# Designing a minibinder against a Methylobacteriaceae histidine kinase

The target was a histidine kinase from Methylobacteriaceae, and the sequence used may represent a single domain of it. The site was a mostly helical surface with a short loop, where small and nonpolar side chains lay among charged ones.

Target sequence: MAEGLSITTGLRELSTRLADVSAILKAAVVCAESGSEQQALRIALDIDEVLHEAQALHGAIRLIGRMQGQAETPAP

Starting binder, 69 residues: MEKIIDLARDYYRRSPRARRILLQAIEIGLLNYAENPGGRPEVRRILARIERIMDAEALRRFYRRVFRA

In silico complex, binder last:
């Protein structure tokens, strides 16, 4: 994959990850409310990788912002 | 049960990994509901609505498992 994560692309990827987590947790709540808390927990634990990726994306966006701030150091 | 319909409406907006997990959760929720008295006819109706929203082979396999003919 080409190197070149833009802030726009990064925000889209982060938004996708968080929307995925939200949807999975809503589904897990439905399972828990129907009497299957053990199965709901298993589903909720599946978010671990998605959350990790979201955290990494957020960090990458912060780094890009710092690098852009360094490159755009204004005279004033 | 409307919460399950809402999940189905959101299904195609999710990544392939999330779709698999979401589908598993939908199946589990429907199965639990079908085990309640009078739940199976309601689950059948919900599946018909979901089928119009998402064309998922896994839901068709689920239907065959639960309502086997």
């Amino acid at each position: 994959m080409a190197e070149g994560l833009s802030i726009t692309t990064g925000l889209r990827e982060l938004s996708t990850r968080l929307a995925d987590v939200s949807a999975i947790l809503k589904a897990a709540v439905v399972c828990a409310e129907s009497g299957s808390e053990q199965q709901a927990l298993r589903i909720a634990l599946d978010i671990d990788e998605v959350l990790h990726e979201a955290q990494a994306l957020h960090g990458a966006i912060r780094l890009i912002g710092r690098m852009q701030g360094q490159a755009e150091t204004p005279a004033p | 049960m409307e919460k399950i319909i809402d999940l189905a409406r959101d299904y195609y907006r999710r990544s392939p990994r999330a779709r698999r997990i979401l589908l598993q959760a939908i199946e589990i929720g429907l199965l639990n509901y079908a085990e309640n008295p009078g739940g199976r006819p309601e689950v059948r109706r919900i599946l018909a609505r979901i089928e119009r929203i998402m064309d998922a082979e896994a839901l068709r396999r689920f239907y065959r498992r639960v309502f086997r003919a």

All structures and binding effects were predicted by computer, and none was measured. Each variant was made from the best design so far, called the parent, and compared with it. Target residues are labelled as such; all others belong to the binder.

## 1. Positions 7, 14 and 21

The variant had methionine in place of Leu7, tyrosine in place of Arg14 and methionine in place of Ile21. Leu7 had packed against target Lys26 and Ala27, and Ile21 against target Ile24 and Asp46. Arg14, in a loop, had hydrogen-bonded to the target's Ala19 backbone and formed a salt bridge with its Asp20.

For binding, the combination was predicted to be highly detrimental. No reliable complex emerged. Tyrosine cannot form a salt bridge, but either flexible methionine might also have fitted poorly.

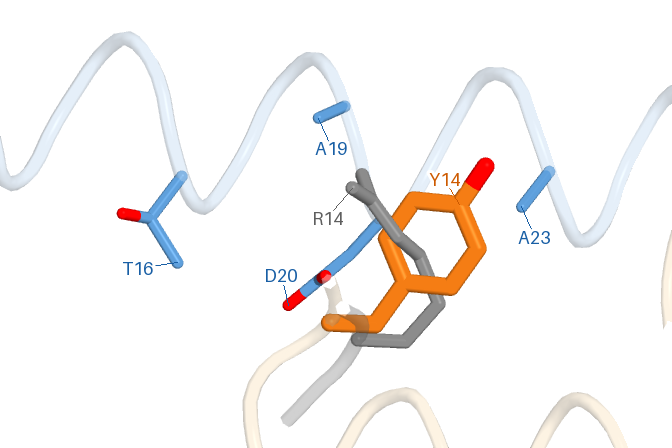
Tyrosine (orange) in place of Arg14 (gray), with target Thr16, Ala19, Asp20 and Ala23 (blue). Only one of the repeated predictions is pictured each time, with dashes for its possible hydrogen bonds; the description keeps to bonds found in a majority of the models.

## 2. Positions 4, 18, 22 and 25

This variant carried valine in place of Ile4, lysine in place of Ala18, isoleucine in place of Leu22 and methionine in place of Ala25. The old residues had rested, respectively, on the target's Val30, its Asp20, its Ala23, and its Ala27 and Ile43.

Predicted affinity declined sharply, and the binder's placement became uncertain. Long side chains at the alanine positions may have held the helices apart.

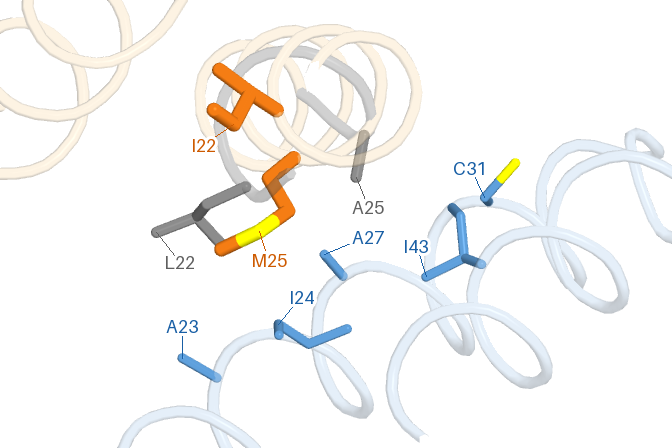
Methionine in place of Ala25 and isoleucine in place of Leu22, with target Ala23, Ile24, Ala27, Cys31 and Ile43.

## 3. Position 24

Glutamate was put in place of Gln24, a second-helix residue with no consistent target contact.

In modelled binding, this was neither a gain nor a loss, and the parent was kept. Glu24 lay near the like charge of target Asp46, apparently at little cost.

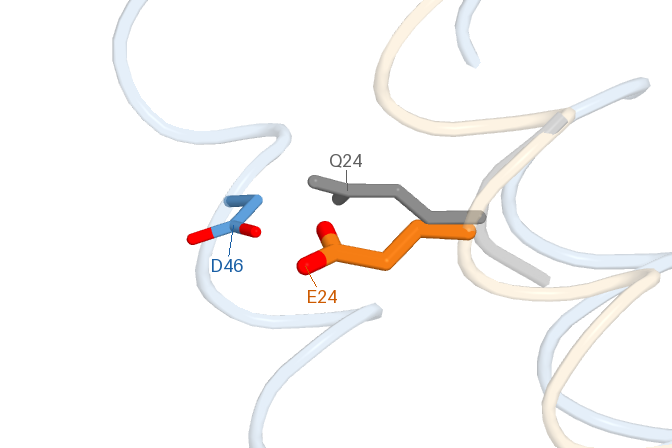
Glutamate in place of Gln24, with target Asp46.

## 4. Positions 15, 17 and 32

The substitutions were isoleucine in place of Ser15, proline in place of Arg17 and isoleucine in place of Asn32. Ser15 had hydrogen-bonded to target Asp20, and Asn32 to target Ser34 and Ser36. Binder Arg17 had formed salt bridges with target Glu49 and Glu53, despite lying near the target's own Arg17.

Predicted recognition of the target was poorer, with no dependable binding mode. Each substitution removed a polar side chain from its partners, and proline may also have disturbed the second helix.

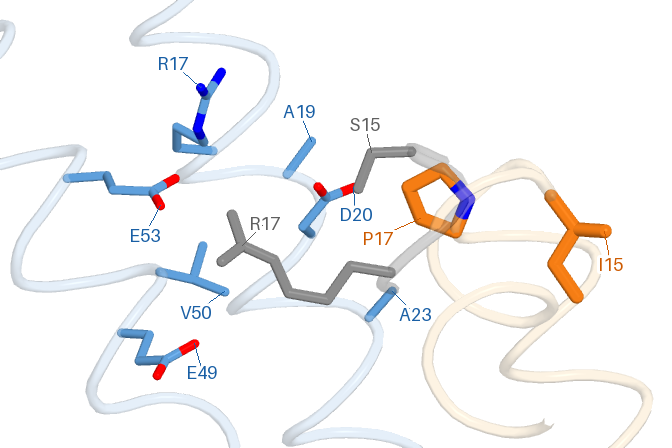
Proline in place of binder Arg17 and isoleucine in place of Ser15, overlaid on the parent's pose, with target Asp20, Glu49, Val50 and Glu53.

## 5. Position 10

This variant had glutamate in place of Asp10, which had only grazed target Ala23 from the first helix.

It was predicted to be about as good a binder as the parent, which was retained. The longer side chain also brushed target Lys26, probably too lightly to matter.

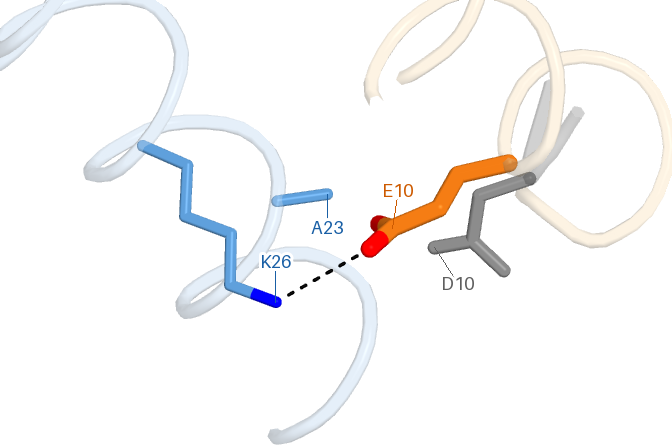
Glutamate in place of Asp10, with target Ala23 and Lys26.

## 6. Positions 4, 21 and 28

Asparagine went in place of Ile4, valine in place of Ile21 and valine in place of Ile28. Ile4 had covered target Val30, Ile21 target Ile24 and Asp46, and Ile28 target Cys31 and Gln39.

The set was computed to be very detrimental to binding, and the complex could not be modelled with confidence. Every substitution removed nonpolar surface, so together they probably weakened packing along the interface.

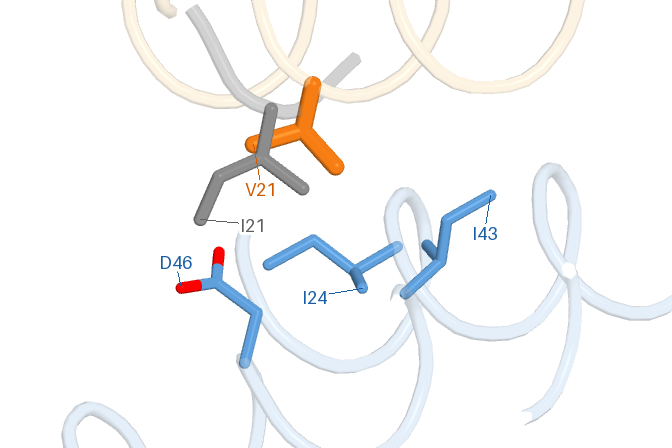
Valine in place of Ile21, with target Ile24, Ile43 and Asp46.

## 7. Positions 3, 6, 24 and 50

The variant combined leucine in place of Lys3, glutamate in place of Asp6, glutamate in place of Gln24 and leucine in place of Ile50. Lys3 had lain against target Val30 and formed a salt bridge with target Glu33. The others had no lasting target contact.

Predicted affinity improved, and this variant became the parent. Leu3 gave up the salt bridge but still packed on target Val30, a natural partner for a nonpolar side chain. Glu6 formed a salt bridge with target Lys26, and Glu24 one with target Arg42, though still near target Asp46. Leu50, in the third helix, made no steady contact. Glu24 had been neutral alone, so the gain probably required at least one of the others.

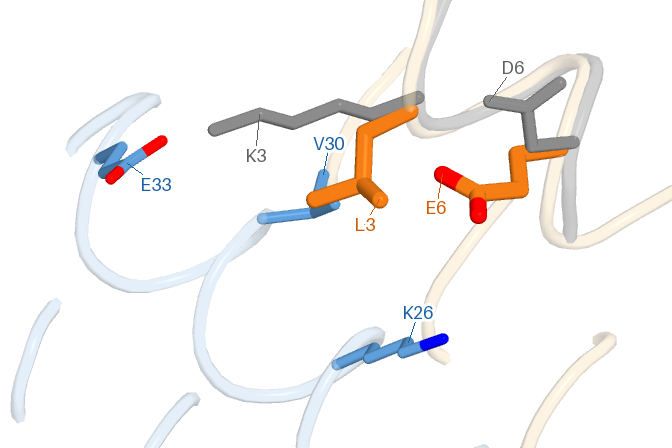
Leucine in place of Lys3 and glutamate in place of Asp6, with target Lys26, Val30 and Glu33.

## 8. Positions 10, 36 and 46

This variant had glutamate in place of Asp10, arginine in place of Asn36 and valine in place of Ile46. Asp10 had skimmed target Ala23, while Asn36, in a loop, and Ile46, in the third helix, had no regular target contact.

In predicted binding, this was an improvement over the parent, and all three substitutions were carried forward. Glu10 now formed a salt bridge with target Lys26. Arg36 packed on target Ser34 and hydrogen-bonded to the backbone of target Glu33 and Ser34, while Val46 stayed out of the interface. Arginine suits the exposed carbonyls at a helix end and may have helped, although its effect was not isolated.

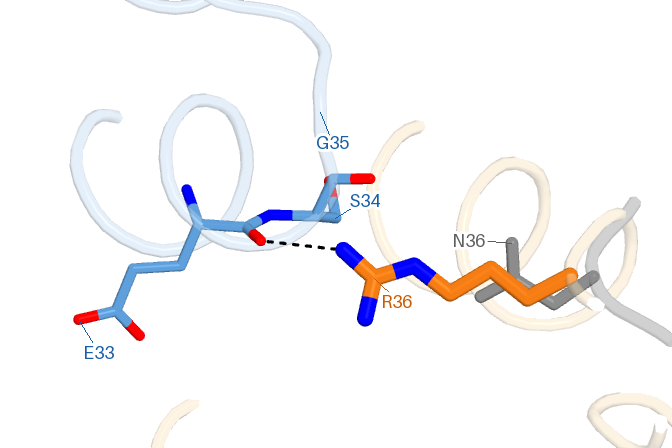
Arginine in place of Asn36, with target Glu33, Ser34 and Gly35.

## 9. Positions 7, 14 and 15

Phenylalanine was put in place of Leu7, glutamate in place of Arg14 and proline in place of Ser15. Leu7 had packed on target Lys26 and Ala27, while Arg14 and Ser15 had held target Asp20 by salt bridge and hydrogen bonding.

Modelled recognition was far poorer, and no trustworthy pose was found. Glutamate would be expected to repel target Asp20, proline has neither a hydroxyl nor a backbone NH to offer it, and phenylalanine may have been too bulky.

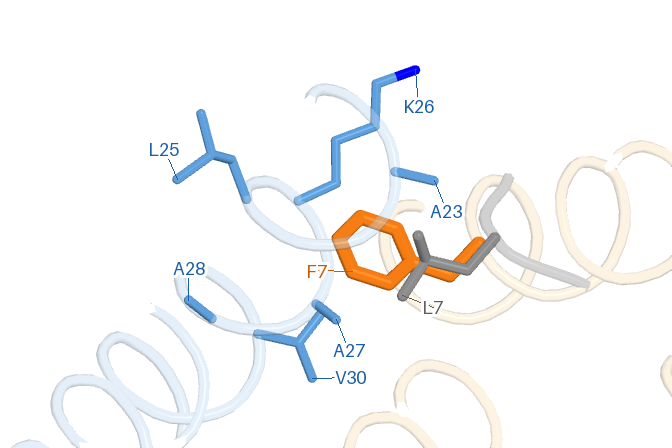
Phenylalanine in place of Leu7, overlaid on the parent's pose, with target Ala23, Lys26, Ala27 and Val30.

## 10. Positions 22, 24 and 33

The substitutions, all in the second helix, were phenylalanine in place of Leu22, glycine in place of Glu24 and histidine in place of Tyr33. Leu22 had sat against target Ala23 and Ile24, Glu24 had paired with target Arg42, and Tyr33 had leaned on target Ser34.

The variant was predicted to be a much worse binder than the parent, and its position on the target was unresolved. Crowding by phenylalanine and loosening of the helix by glycine were both plausible causes.

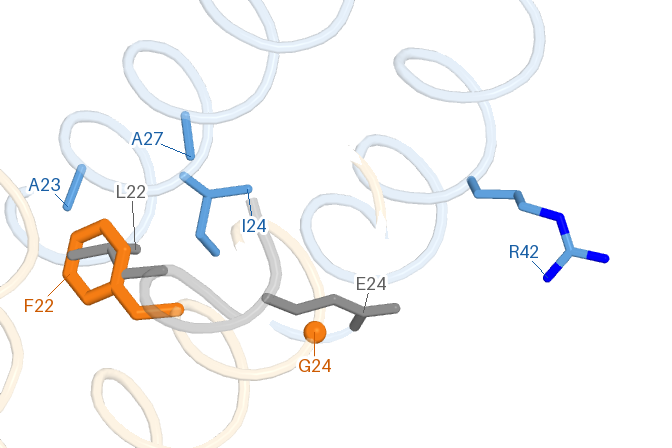
Phenylalanine in place of Leu22 and glycine in place of Glu24, with target Ala23, Ile24, Ala27 and Arg42.

## 11. Position 25

Lysine went in place of Ala25, whose methyl group had packed on target Ala27.

This substitution alone was predicted to be severely detrimental to binding, leaving no convincing complex. The helices probably met too closely here for a long, charged side chain. A size limit would also fit the result with methionine in variant 2.

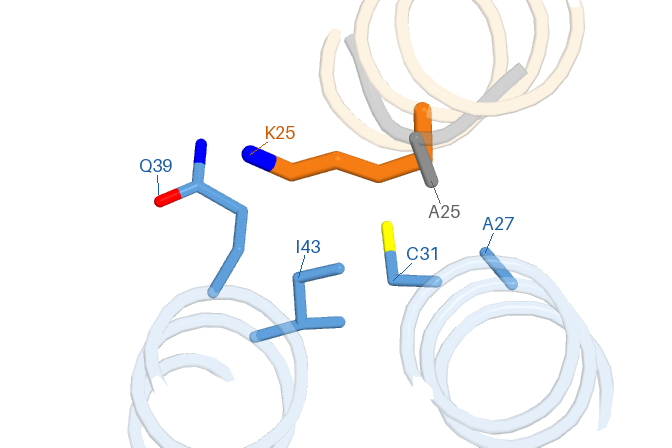
Lysine in place of Ala25, with target Ala27, Cys31, Gln39 and Ile43.

## 12. Position 10

This variant had leucine in place of Glu10, a salt-bridge partner of target Lys26.

Computed affinity declined. Leu10 made only glancing contact with the lysine, and elsewhere Leu22 lost its packing on target Ile24 and Asn32 its hydrogen bond to target Ser36. The charge pair seemed to matter in this parent, whereas in variant 5 Glu10 had not formed it and had brought no gain.

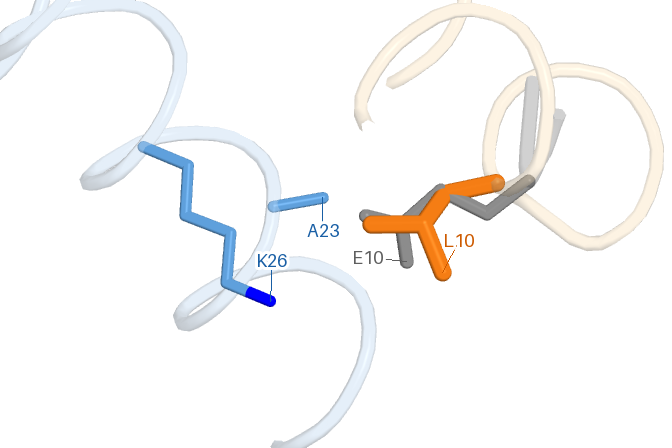
Leucine in place of Glu10, with target Ala23 and Lys26.

## 13. Positions 3, 17, 25 and 36

The variant carried glutamate in place of Leu3, leucine in place of Arg17, isoleucine in place of Ala25 and leucine in place of Arg36. Leu3 had packed on target Lys26, Val29 and Val30, and Ala25 on target Ala27. Binder Arg17 had paired with target Glu49 and Glu53, and Arg36 with the backbone of target Glu33 and Ser34.

In predicted binding, this was a large step backward, with no credible arrangement of the chains. Likely causes included a charge on the valine patch, the loss of the arginines' polar bonds and added bulk at position 25.

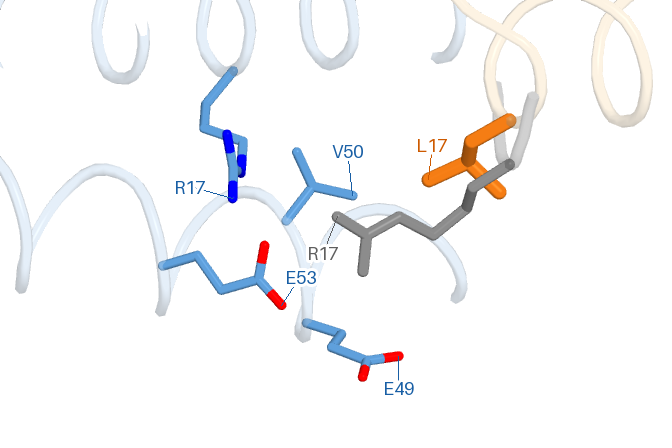
Leucine in place of binder Arg17, overlaid on the parent's pose, with target Arg17, Glu49, Val50 and Glu53.

## 14. Position 26

Methionine was put in place of Ile26, a second-helix residue without steady target contact.

Predicted recognition was better, and the variant became the parent. Met26 did not engage the target either, so the contacts did not explain the gain. An effect on the binder's internal packing was possible.

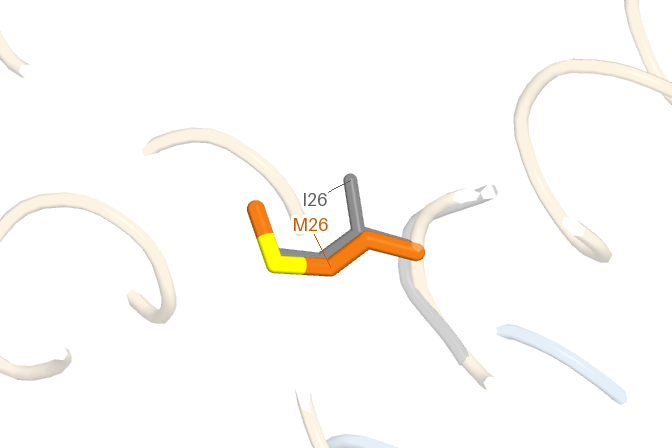
Methionine in place of Ile26, with no target residue close enough to be drawn.

## 15. Positions 3, 6 and 14

This variant had valine in place of Leu3, isoleucine in place of Glu6 and lysine in place of Arg14. Leu3 had covered target Lys26, Val29 and Val30, and Glu6 by now only brushed target Lys26. Arg14 had packed on target Ala19 and Ala23 and formed a salt bridge with target Asp20.

The variant was expected to be a far worse binder than the parent. Val3 reached only target Val30, and Ile6 made no stable contact. Lys14 lay against target Asp20 and Ala23 without a salt bridge, suggesting that positive charge alone could not replace arginine. Glu10 also lost its salt bridge and Arg36 its bond to target Glu33, so the cost was probably shared.

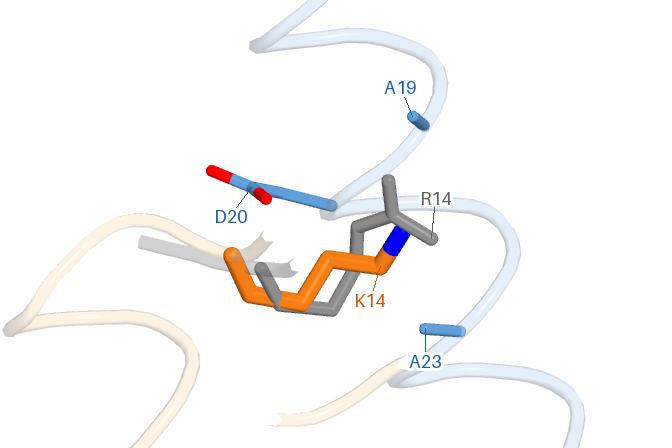
Lysine in place of Arg14, with target Ala19, Asp20 and Ala23.

## 16. Position 24

Leucine went in place of Glu24, which had formed a salt bridge with target Arg42.

For predicted binding, the substitution was neutral, and the parent was kept. Leu24 just grazed target Gln39. Since glutamine and glutamate had also fared alike here, the salt bridge probably contributed little.

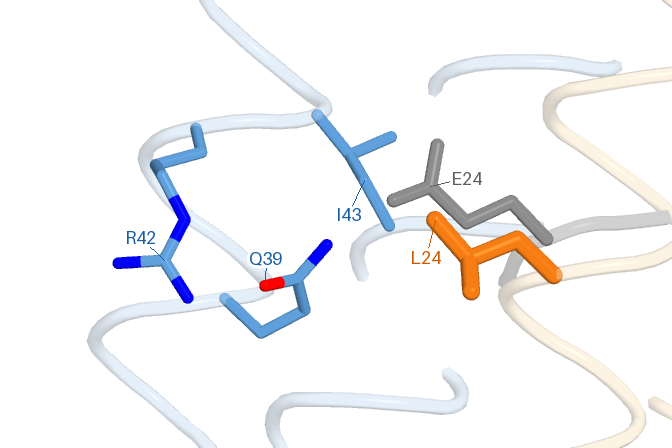
Leucine in place of Glu24, with target Gln39, Arg42 and Ile43.

## 17. Position 29

The variant had glutamine in place of Gly29, which had lightly touched target Val30 and Ser34 from the second helix.

Modelled affinity declined steeply, and no well-defined complex remained. Glycine's value probably lay in having no side chain, which let the helices approach closely.

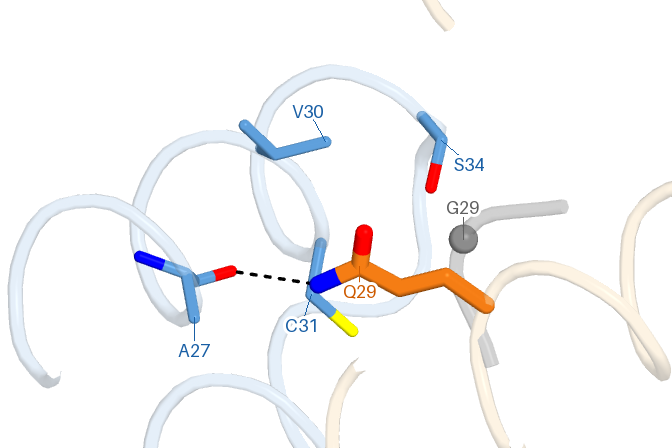
Glutamine in place of Gly29, with target Ala27, Val30, Cys31 and Ser34.

## 18. Positions 4, 14 and 24

The substitutions were leucine in place of Ile4, histidine in place of Arg14 and leucine in place of Glu24. Ile4 had packed on target Val30, while Arg14 and Glu24 had formed salt bridges with target Asp20 and Arg42, respectively.

In predicted binding, this was a step backward from the parent. Leu4 scarcely reached target Val30, and Leu24 had no persistent contact. His14 still packed on target Ala19 and Ala23, but offered target Asp20 only a hydrogen bond. Leu24 had been neutral alone, which pointed to position 4, position 14 or both.

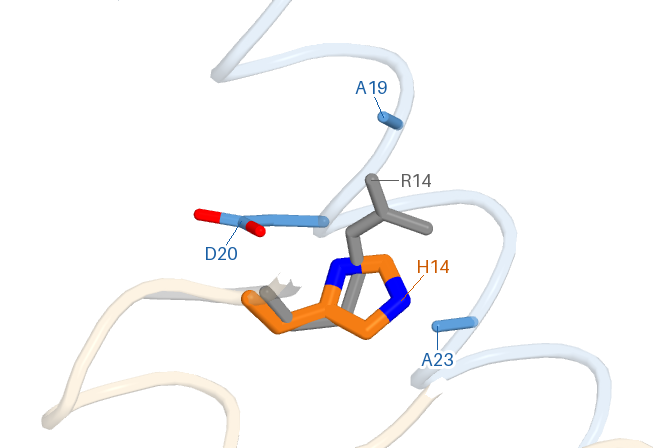
Histidine in place of Arg14, with target Ala19, Asp20 and Ala23.

## The final design

Variant 14 was the best overall, with a confidently modelled interface and far better predicted binding than the start. It carried Leu3, Glu6, Glu24 and Leu50 from variant 7, Glu10, Arg36 and Val46 from variant 8, and Met26.

Final sequence: MELIIELAREYYRRSPRARRILLEAMEIGLLNYAERPGGRPEVRRVLARLERIMDAEALRRFYRRVFRA

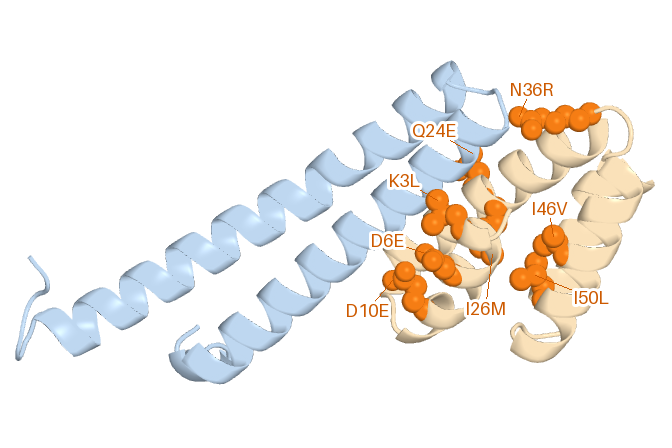
The final complex, with the target in pale blue, the binder in pale orange and side chains that differ from the start as orange spheres.

## What this target wants from a binder

The predictions favored a close-fitting aliphatic core: Leu3, Ile4 and Leu7 over the target stretch from Ala23 to Val30, Ile21 and Leu22 against target Ile24, and Ile28 against target Cys31. Small residues were preferred where the helices met, namely Ala25, Gly29 and probably Ala18.

Around that core, they favored Glu10 for target Lys26, Arg14 and Ser15 for target Asp20, binder Arg17 for target Glu49 and Glu53, and the hydrogen bonders Asn32 and Arg36 near target Ser34. Position 24 accepted glutamine, glutamate or leucine, and methionine was preferred to isoleucine at position 26, outside the interface.

The clearest things to avoid, each tested alone, were lysine at 25, glutamine at 29 and leucine at 10. The predictions also disfavored shrinking the aliphatic side chains, replacing them with aromatic rings or removing the interface arginines, although that evidence came only from combined substitutions.